Designing a minibinder against an archaeal Roadblock/LAMTOR2 protein

The target is a Roadblock/LAMTOR2 domain-containing protein from the archaeon MnTg01, possibly just one domain of it.

Target sequence: MKCETLVDKILDSDHHVRFAAIFDMSGNVKASKERKGIVRMVSSDKTKEWASLAVNAWKHREQLYPMIGEGQYVLAVYKNLKRITMPVGKDHLIYVTFDNDGGQEDIIRAVQNQKPGFGVPGLE

Starting 68-residue binder: MKKIFVLKLKDVILIVTKIDKEIYIDGDGLFDVVKLKYKPNALLVEIDGDYYLIVVEDGKVKVKKLKV

Backbone model:
Amino acid sequence: MKCETLVDKILDSDHHVRFAAIFDMSGNVKASKERKGIVRMVSSDKTKEWASLAVNAWKHREQLYPMIGEGQYVLAVYKNLKRITMPVGKDHLIYVTFDNDGGQEDIIRAVQNQKPGFGVPGLE
Amino acid sequence: MKKIFVLKLKDVILIVTKIDKEIYIDGDGLFDVVKLKYKPNALLVEIDGDYYLIVVEDGKVKVKKLKV
Repeated sequence: MKCETLVDKILDSDHHVRFAAIFDMSGNVKASKERKGIVRMVSSDKTKEWASLAVNAWKHREQLYPMIGEGQYVLAVYKNLKRITMPVGKDHLIYVTFDNDGGQEDIIRAVQNQKPGFGVPGLE
Repeated sequence: MKKIFVLKLKDVILIVTKIDKEIYIDGDGLFDVVKLKYKPNALLVEIDGDYYLIVVEDGKVKVKKLKV
């Protein structure tokens, strides 16, 4: 599955999803897309900054895993927005933002369901 | 079985929901939740740089602030 295809599937899964991206663990943006009508809020330079911050935050928390076990995903809660970061294999990180009035557990499940499954080709 | 626990940590209100063996968190305020891969009854919560391990056992919620 191509990263762009995964991004499209995530955006199409729920109206509340505002932005979806796939980063590699070096901080490169492999794909990104916004919900129509908010294009001017996200530039390519800003997306690269988000990639670096998200990957570094994930790596920082990996240092806690000997104490607490491995993380499956991170949900970040802000006043007007929520964000999910979630690994795909060892080399990629899903980054999704959605409106606070979205059903977070439904959106988390929808993102998990779009990931390549066992025995299915991974991301290219 | 669904059980709901309400917690206040610092200036955040957390709503911890247990469904079967899994727990989930939502709430009011600014926080990050790490869903743990192999401990379905536990979550790590970060509030303003402080880490809290939340565990639901025997119908009770336990909170431990971690030293980092």

The site covers the target's Gln72–Tyr78 strand, its flanking loops and nearby Lys82, along with helical residues Arg61, Leu64, Met67, Ile68, Gln104 and Glu105. The binder lays its own strand, residues 31–36, alongside the target's. All structures and outcomes here are computed, with binding judged at the predicted interface rather than measured. Each step mutates the parent sequence, meaning the best binder so far, and is compared with it.

Step 1. Assuming the binder acquires Phe31→Gln and Lys39→Pro, the complex is predicted to be far less stable. Phe31 in the parent hydrogen bonds backbone to backbone with target Val77 and rests against it, while Lys39 only grazes target Ile68. The variant has no reliable docked structure. Glutamine may cover valine poorly, or proline may distort the loop.

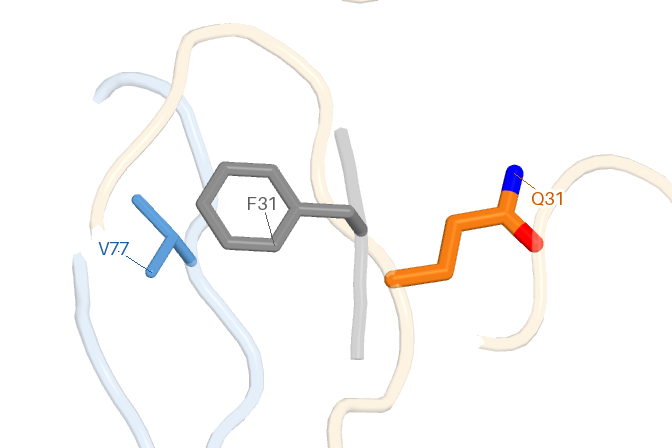
Phe31→Gln beside target Val77, with the old side chain gray, the new one orange and target residues blue. Dashes in these pictures mark polar contacts in a single prediction; some don't hold up in repeat predictions, and the text doesn't count them.

Step 2. Basically, Asp32→Trp with Lys35→Met pushes predicted binding sharply downward. The parent's Asp32 forms a salt bridge with target Arg61 and touches Ala76, and its Lys35 pairs with the target backbone at Gln72 and Tyr73. The model cannot place this variant with confidence. A bulky indole might crowd the paired strands, though methionine could share the blame.

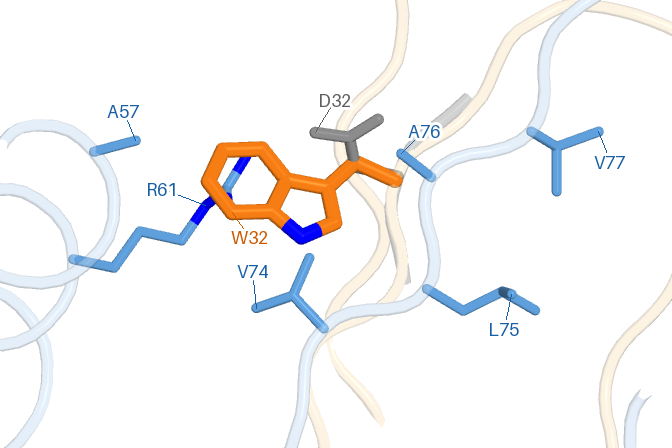
Asp32→Trp overlaid on the parent's pose, with target Arg61 and Val74 to Val77.

Step 3. For Asp26→His and Val33→Asn, the model expects binding to fall steeply. Binder Asp26 normally pairs with target Lys82, and Val33 bonds to the backbone of target Leu75. No dependable complex emerges to inspect, but histidine removes the negative charge, and asparagine favors strands much less than valine does.

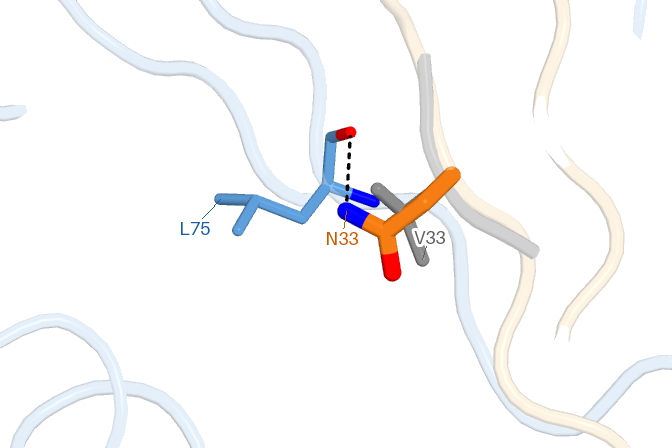
Val33→Asn next to target Leu75.

Step 4. It would seem that Leu7→Phe with Tyr24→His leaves predicted affinity about where it was. Binder position 7 makes no lasting target contact either way. His24 keeps tyrosine's contact with target Glu105 and adds a hydrogen bond to it, while binder Asp26 slips off target Gln104. These changes may cancel, and neither mutation is kept.

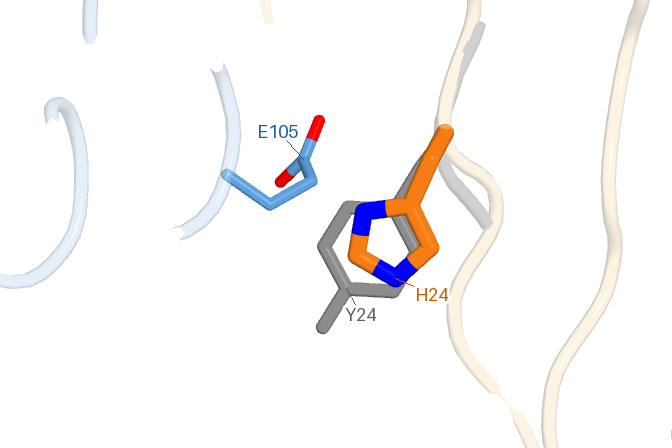
Tyr24→His next to target Glu105.

Step 5. Scoring Lys37→His and Glu46→Trp suggests poorer binding to the target. In the binder's loop, His37 retains the backbone bond to target Glu70 and reaches Gln72, but gives up lysine's salt bridge with Glu70. Trp46 abandons target Arg61, and binder Asp26 again leaves Gln104. The lost charge pairing is a plausible cause.

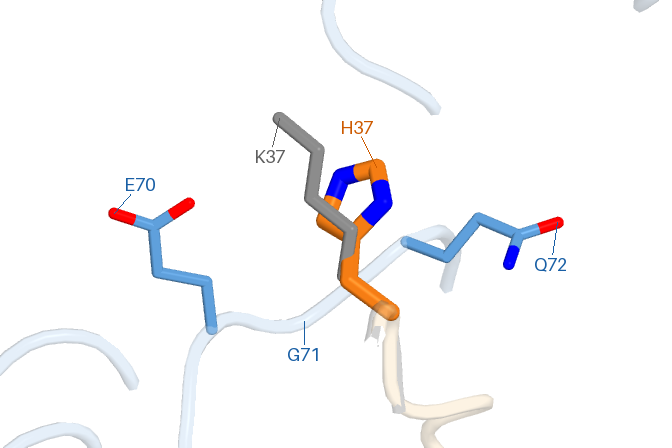
Lys37→His with target Glu70, Gly71 and Gln72.

Step 6. Binding is examined next for Tyr24→His with Leu30→Glu, and the predicted result is a large gain over the parent sequence. His24 again hydrogen bonds to target Glu105, and loop residue Glu30 lies against target Tyr78 as leucine did. Since His24 brought no net gain in step 4, Glu30 or the combination probably matters. An acid may suit the neighborhood of target Lys79, though no salt bridge appears. This variant becomes the parent.

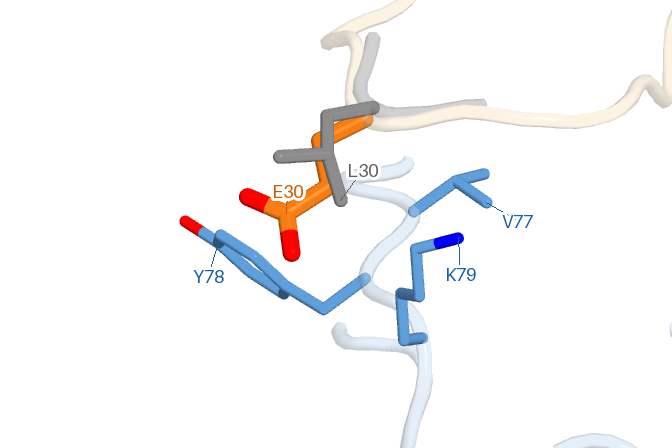
Leu30→Glu with target Val77, Tyr78 and Lys79.

Step 7. With Phe31→Tyr and Leu36→Lys in the binder, the complex is expected to be much less stable. The parent's Phe31 covers target Val77 and its Leu36 covers target Ile68, whereas the variant finds no convincing binding position. Tyrosine merely adds a hydroxyl, so a charge against hydrophobic Ile68 is the likelier problem.

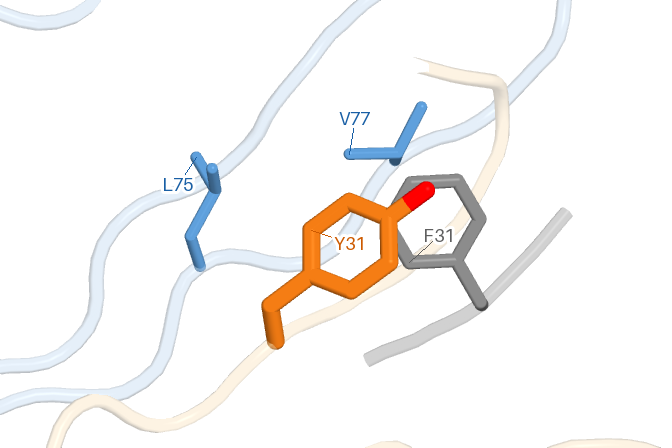
Phe31→Tyr overlaid on the parent's pose, with target Leu75 and Val77.

Step 8. Asp32→Glu together with Lys39→Asn moves predicted binding essentially nowhere. The longer Glu32 keeps target Arg61 and Ala76, and adds a salt bridge to Arg83, a hydrogen bond to Tyr78 and contact with Val74. Asn39 loses lysine's faint touch on target Met67 and Ile68. The contacts do not explain the lack of gain, and the parent stays.

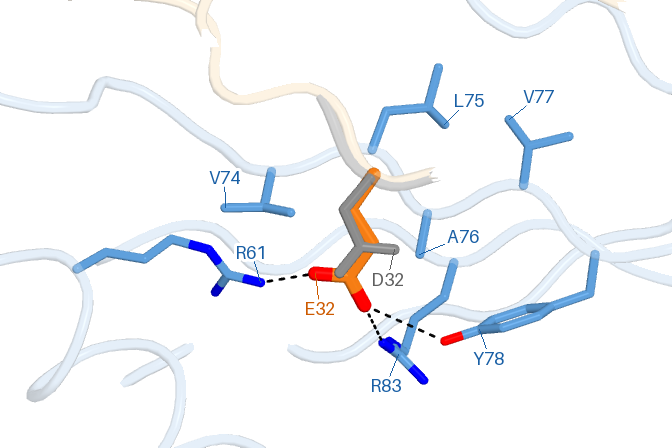
Asp32→Glu among target Arg61, Val74 to Tyr78, and Arg83.

Step 9. For Phe31→Tyr and Val68→Lys, the model expects binding to hold. Tyr31 meets target Val77 just as phenylalanine does, which points further toward Lys36 as the trouble in step 7. The binder's terminal Lys68 lets go of target Leu64, and its Asp26 loses the bridge to target Lys82, without evident cost. The parent is unchanged.

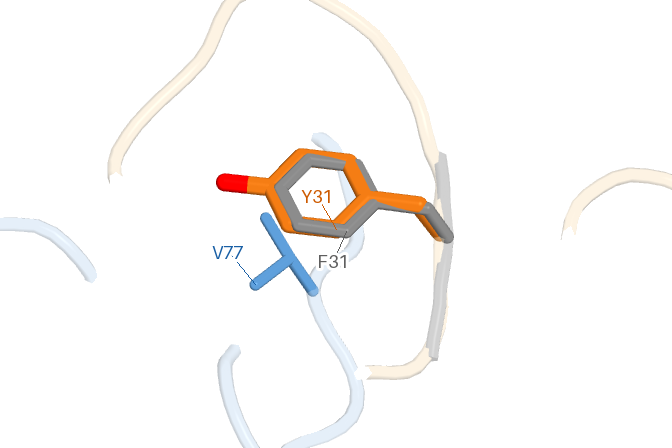
Phe31→Tyr beside target Val77.

Step 10. It appears that Leu36→Met with Glu46→Gly leaves predicted affinity far lower. Met36 still touches target Ile68 and extends to Gly69, but Gly46 cannot reach target Arg61, and binder Val34 comes off target Val74. Besides removing a salt bridge, glycine may loosen its strand, and flexible methionine may fit less snugly than leucine.

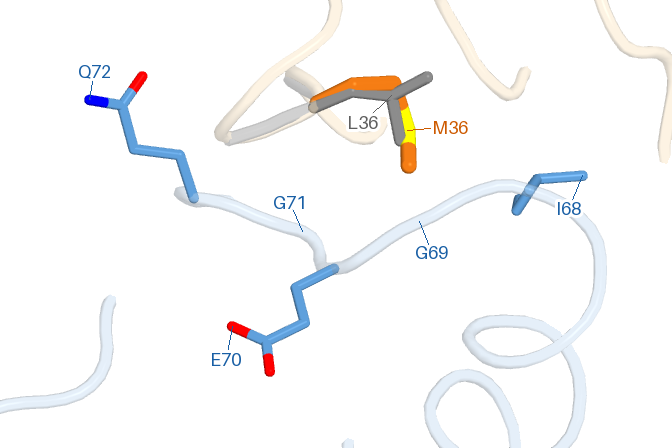
Leu36→Met with target Ile68 through Gln72.

Step 11. Scoring Phe31→Tyr and Asp32→Ala suggests roughly unchanged binding. Tyr31 holds on to target Val77, and Ala32 keeps Ala76 while surrendering the Arg61 salt bridge. Elsewhere, binder Leu53 gains target Ile68 and Asp26 loses target Lys82. The charge at position 32 looks dispensable here, perhaps because binder Glu46 still pairs with Arg61. Neither mutation is carried forward.

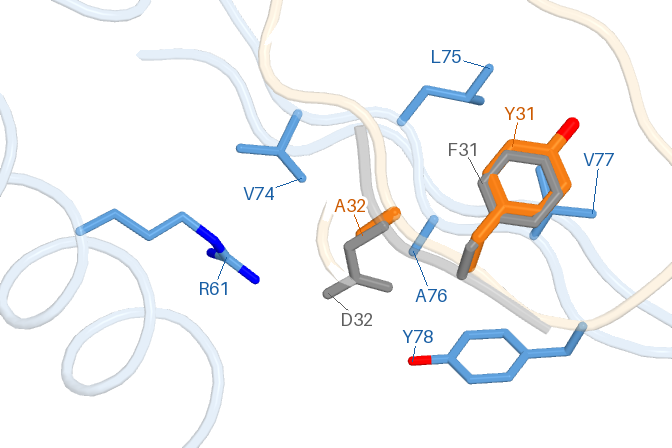
Asp32→Ala and Phe31→Tyr with target Arg61 and Val74 to Tyr78.

Step 12. For the Val34→Ile and Leu44→Val variant, the computed result is a gain in binding over the parent sequence. Where valine touched Val74 on the target's strand, the larger Ile34 contacts Arg61 and Ile68 on its helix. Val44, on the neighboring binder strand, stays against Ile68. Growing one side chain while trimming the other may improve the fit around that isoleucine. Both mutations enter the parent.

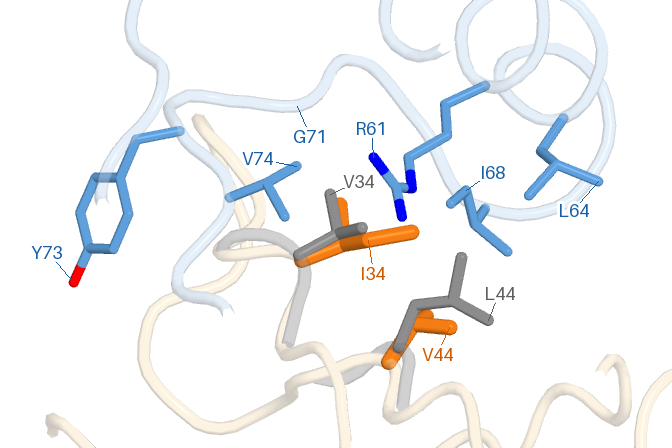
Val34→Ile and Leu44→Val with target Arg61, Leu64, Ile68, Gly71, Tyr73 and Val74.

Step 13. If the binder takes on His24→Tyr and Ala42→Ser, the modelled complex is less stable. Tyr24 touches target Glu105 and Ile108 but lacks histidine's hydrogen bond, while position 42 stays clear of the target. Binder Ile34 and Leu36 shift from target Ile68 to Val74 and Gly69, and Glu46 loses target Arg61. Binder Leu66 moves onto Ile68, apparently without making up the difference.

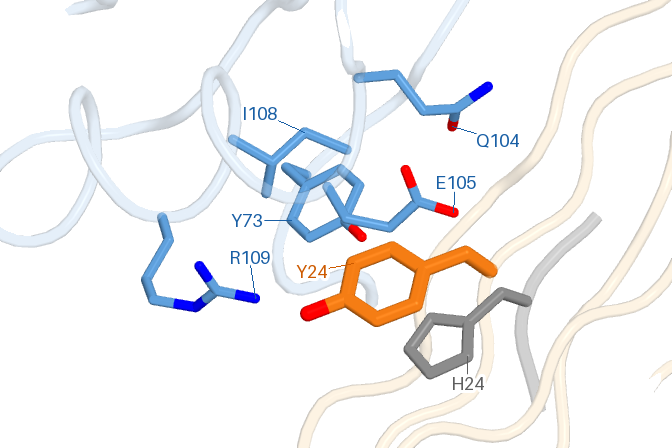
His24→Tyr with target Tyr73, Gln104, Glu105, Ile108 and Arg109.

Step 14. In short, Asp26→Leu with Lys35→Gln sends predicted binding downward. Leu26 still touches target Gln104 but cannot pair with Lys82. Gln35 preserves the backbone bonds and adds a hydrogen bond to target Tyr73, but no longer rests against Gln72. The Lys82 bridge disappeared harmlessly in steps 9 and 11, so greasy leucine in polar surroundings, or the change at 35, may matter more.

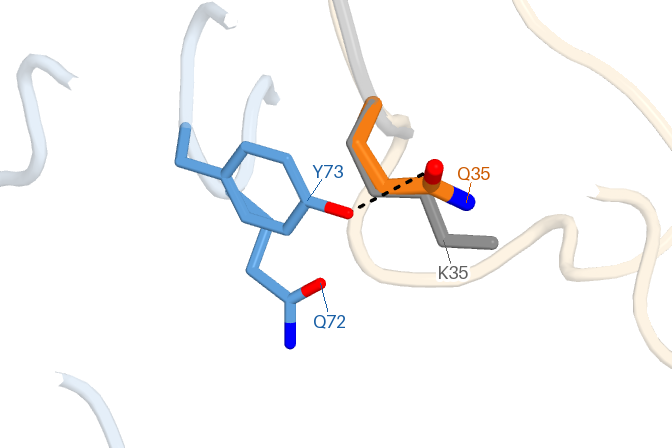
Lys35→Gln with target Gln72 and Tyr73.

Step 15. Given Phe31→Leu and Val33→Tyr, the model expects binding to drop a long way. Both positions keep their backbone bonds, but Leu31 stops covering target Val77, while Tyr33 spreads over Leu75 and Val77. Binder Ile25 and Glu30 gain contacts, yet Ile34 loses target Ile68 and Asp26 loses Lys82. Moving the aromatic ring along the strand may tilt the binder out of its close fit.

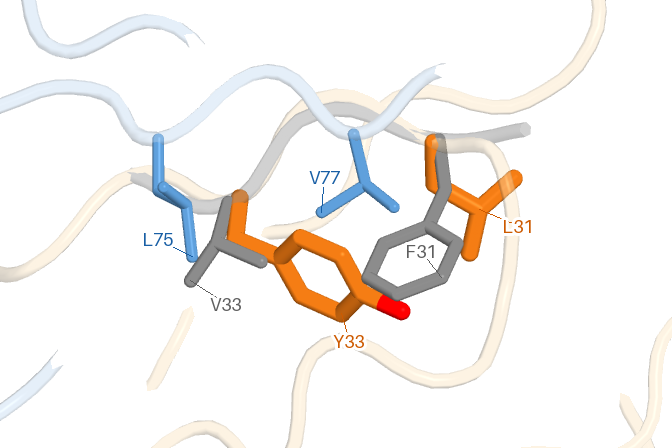
Val33→Tyr and Phe31→Leu with target Leu75 and Val77.

Step 16. His24→Tyr with Val68→Ile would seem to leave predicted affinity lower. Tyr24 again forfeits the hydrogen bond to target Glu105. The binder's Ile68 keeps target Leu64 and adds Met67, which binder Leu66 releases. Binder Asp26 gains a hydrogen bond to target Gln104, but Glu46 parts from Arg61. The echo of step 13 suggests position 24 is involved.

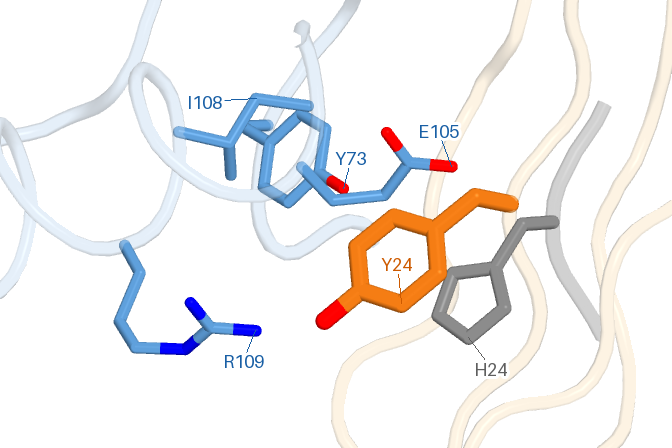
His24→Tyr with target Tyr73, Glu105, Ile108 and Arg109.

Step 17. Scoring His24→Tyr and Asp32→Ser suggests weaker binding. Tyr24 touches target Glu105 without the hydrogen bond, and Ser32 only brushes target Leu75 and Ala76. Binder Glu46 also disengages, leaving target Arg61 with no acidic partner. Because alanine was tolerated at 32, the recurring tyrosine is the stronger suspect, although it is never tested alone.

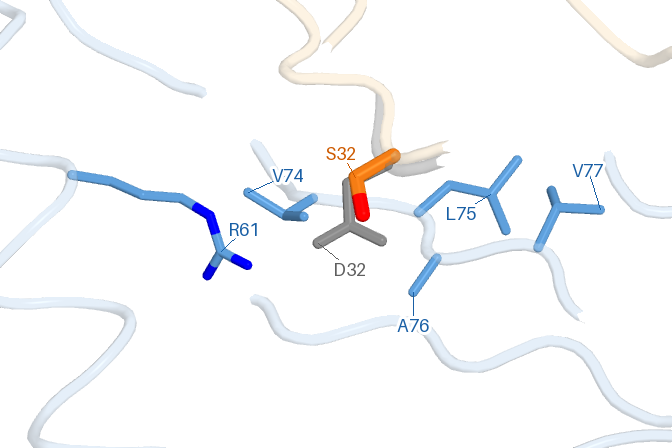
Asp32→Ser with target Arg61 and Val74 to Val77.

Step 18. When binding is computed for Glu30→Trp with Val68→Met, the result is a large loss relative to the parent sequence. Trp30 still lies against target Tyr78 and Met68 against target Leu64, so the contacts offer no explanation. Since binder position 68 tolerated lysine earlier, replacing the acid at 30 with a bulky ring is the more likely cause.

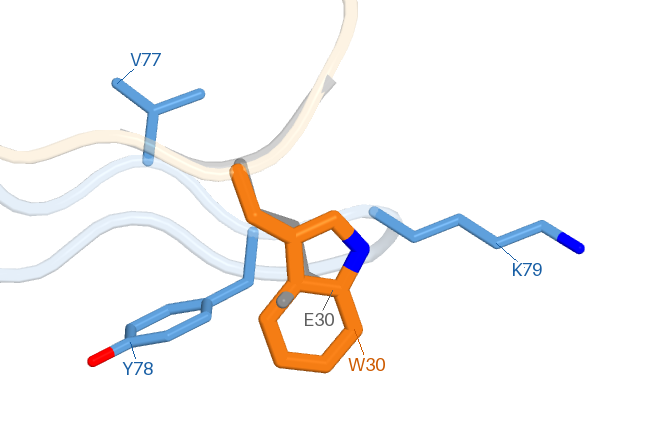
Glu30→Trp with target Val77, Tyr78 and Lys79.

The best design overall comes from step 12 and carries Tyr24→His, Leu30→Glu, Val34→Ile and Leu44→Val. Its interface is modelled with confidence, and it is predicted to bind far better than the starting binder.

Final sequence: MKKIFVLKLKDVILIVTKIDKEIHIDGDGEFDVIKLKYKPNALVVEIDGDYYLIVVEDGKVKVKKLKV

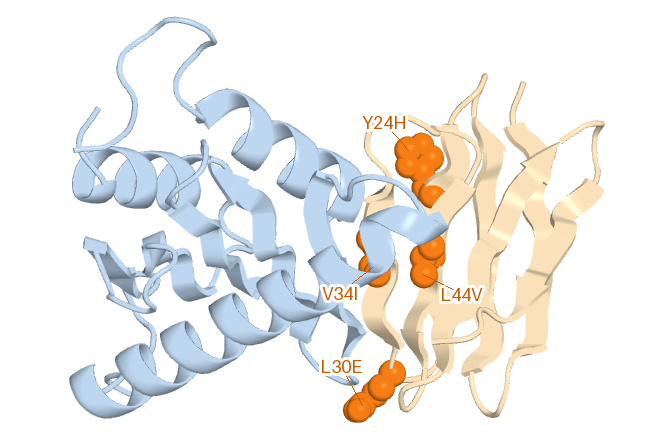
The final complex, with the target pale blue, the binder pale orange and side chains that differ from the start as orange spheres.

So what does this target want? Mutations came in pairs, so single-residue preferences are inferences. The predictions favor a binder strand whose residues 31, 33 and 35 pair with the target's backbone, with phenylalanine or tyrosine at 31 over target Val77, valine at 33 and lysine at 35. They also favor branched hydrophobic side chains around target Ile68, supplied here by Ile34, Leu36 and Val44.

Around that core, the favored binder residues are polar: His24 for target Glu105, Glu30 beside Tyr78, Asp26 near Lys82, Lys37 for Glu70 and Glu46 for Arg61. Position 32 accepts aspartate, glutamate or alanine, and the binder's terminal contact with Leu64 seems optional.

The predictions argue against a charge at binder position 36, large rings at 30, 32 or 33, losing the aromatic at 31, and giving up the acid at 46. Extra contacts alone are a poor guide, since several variants gain them with no rise in predicted binding.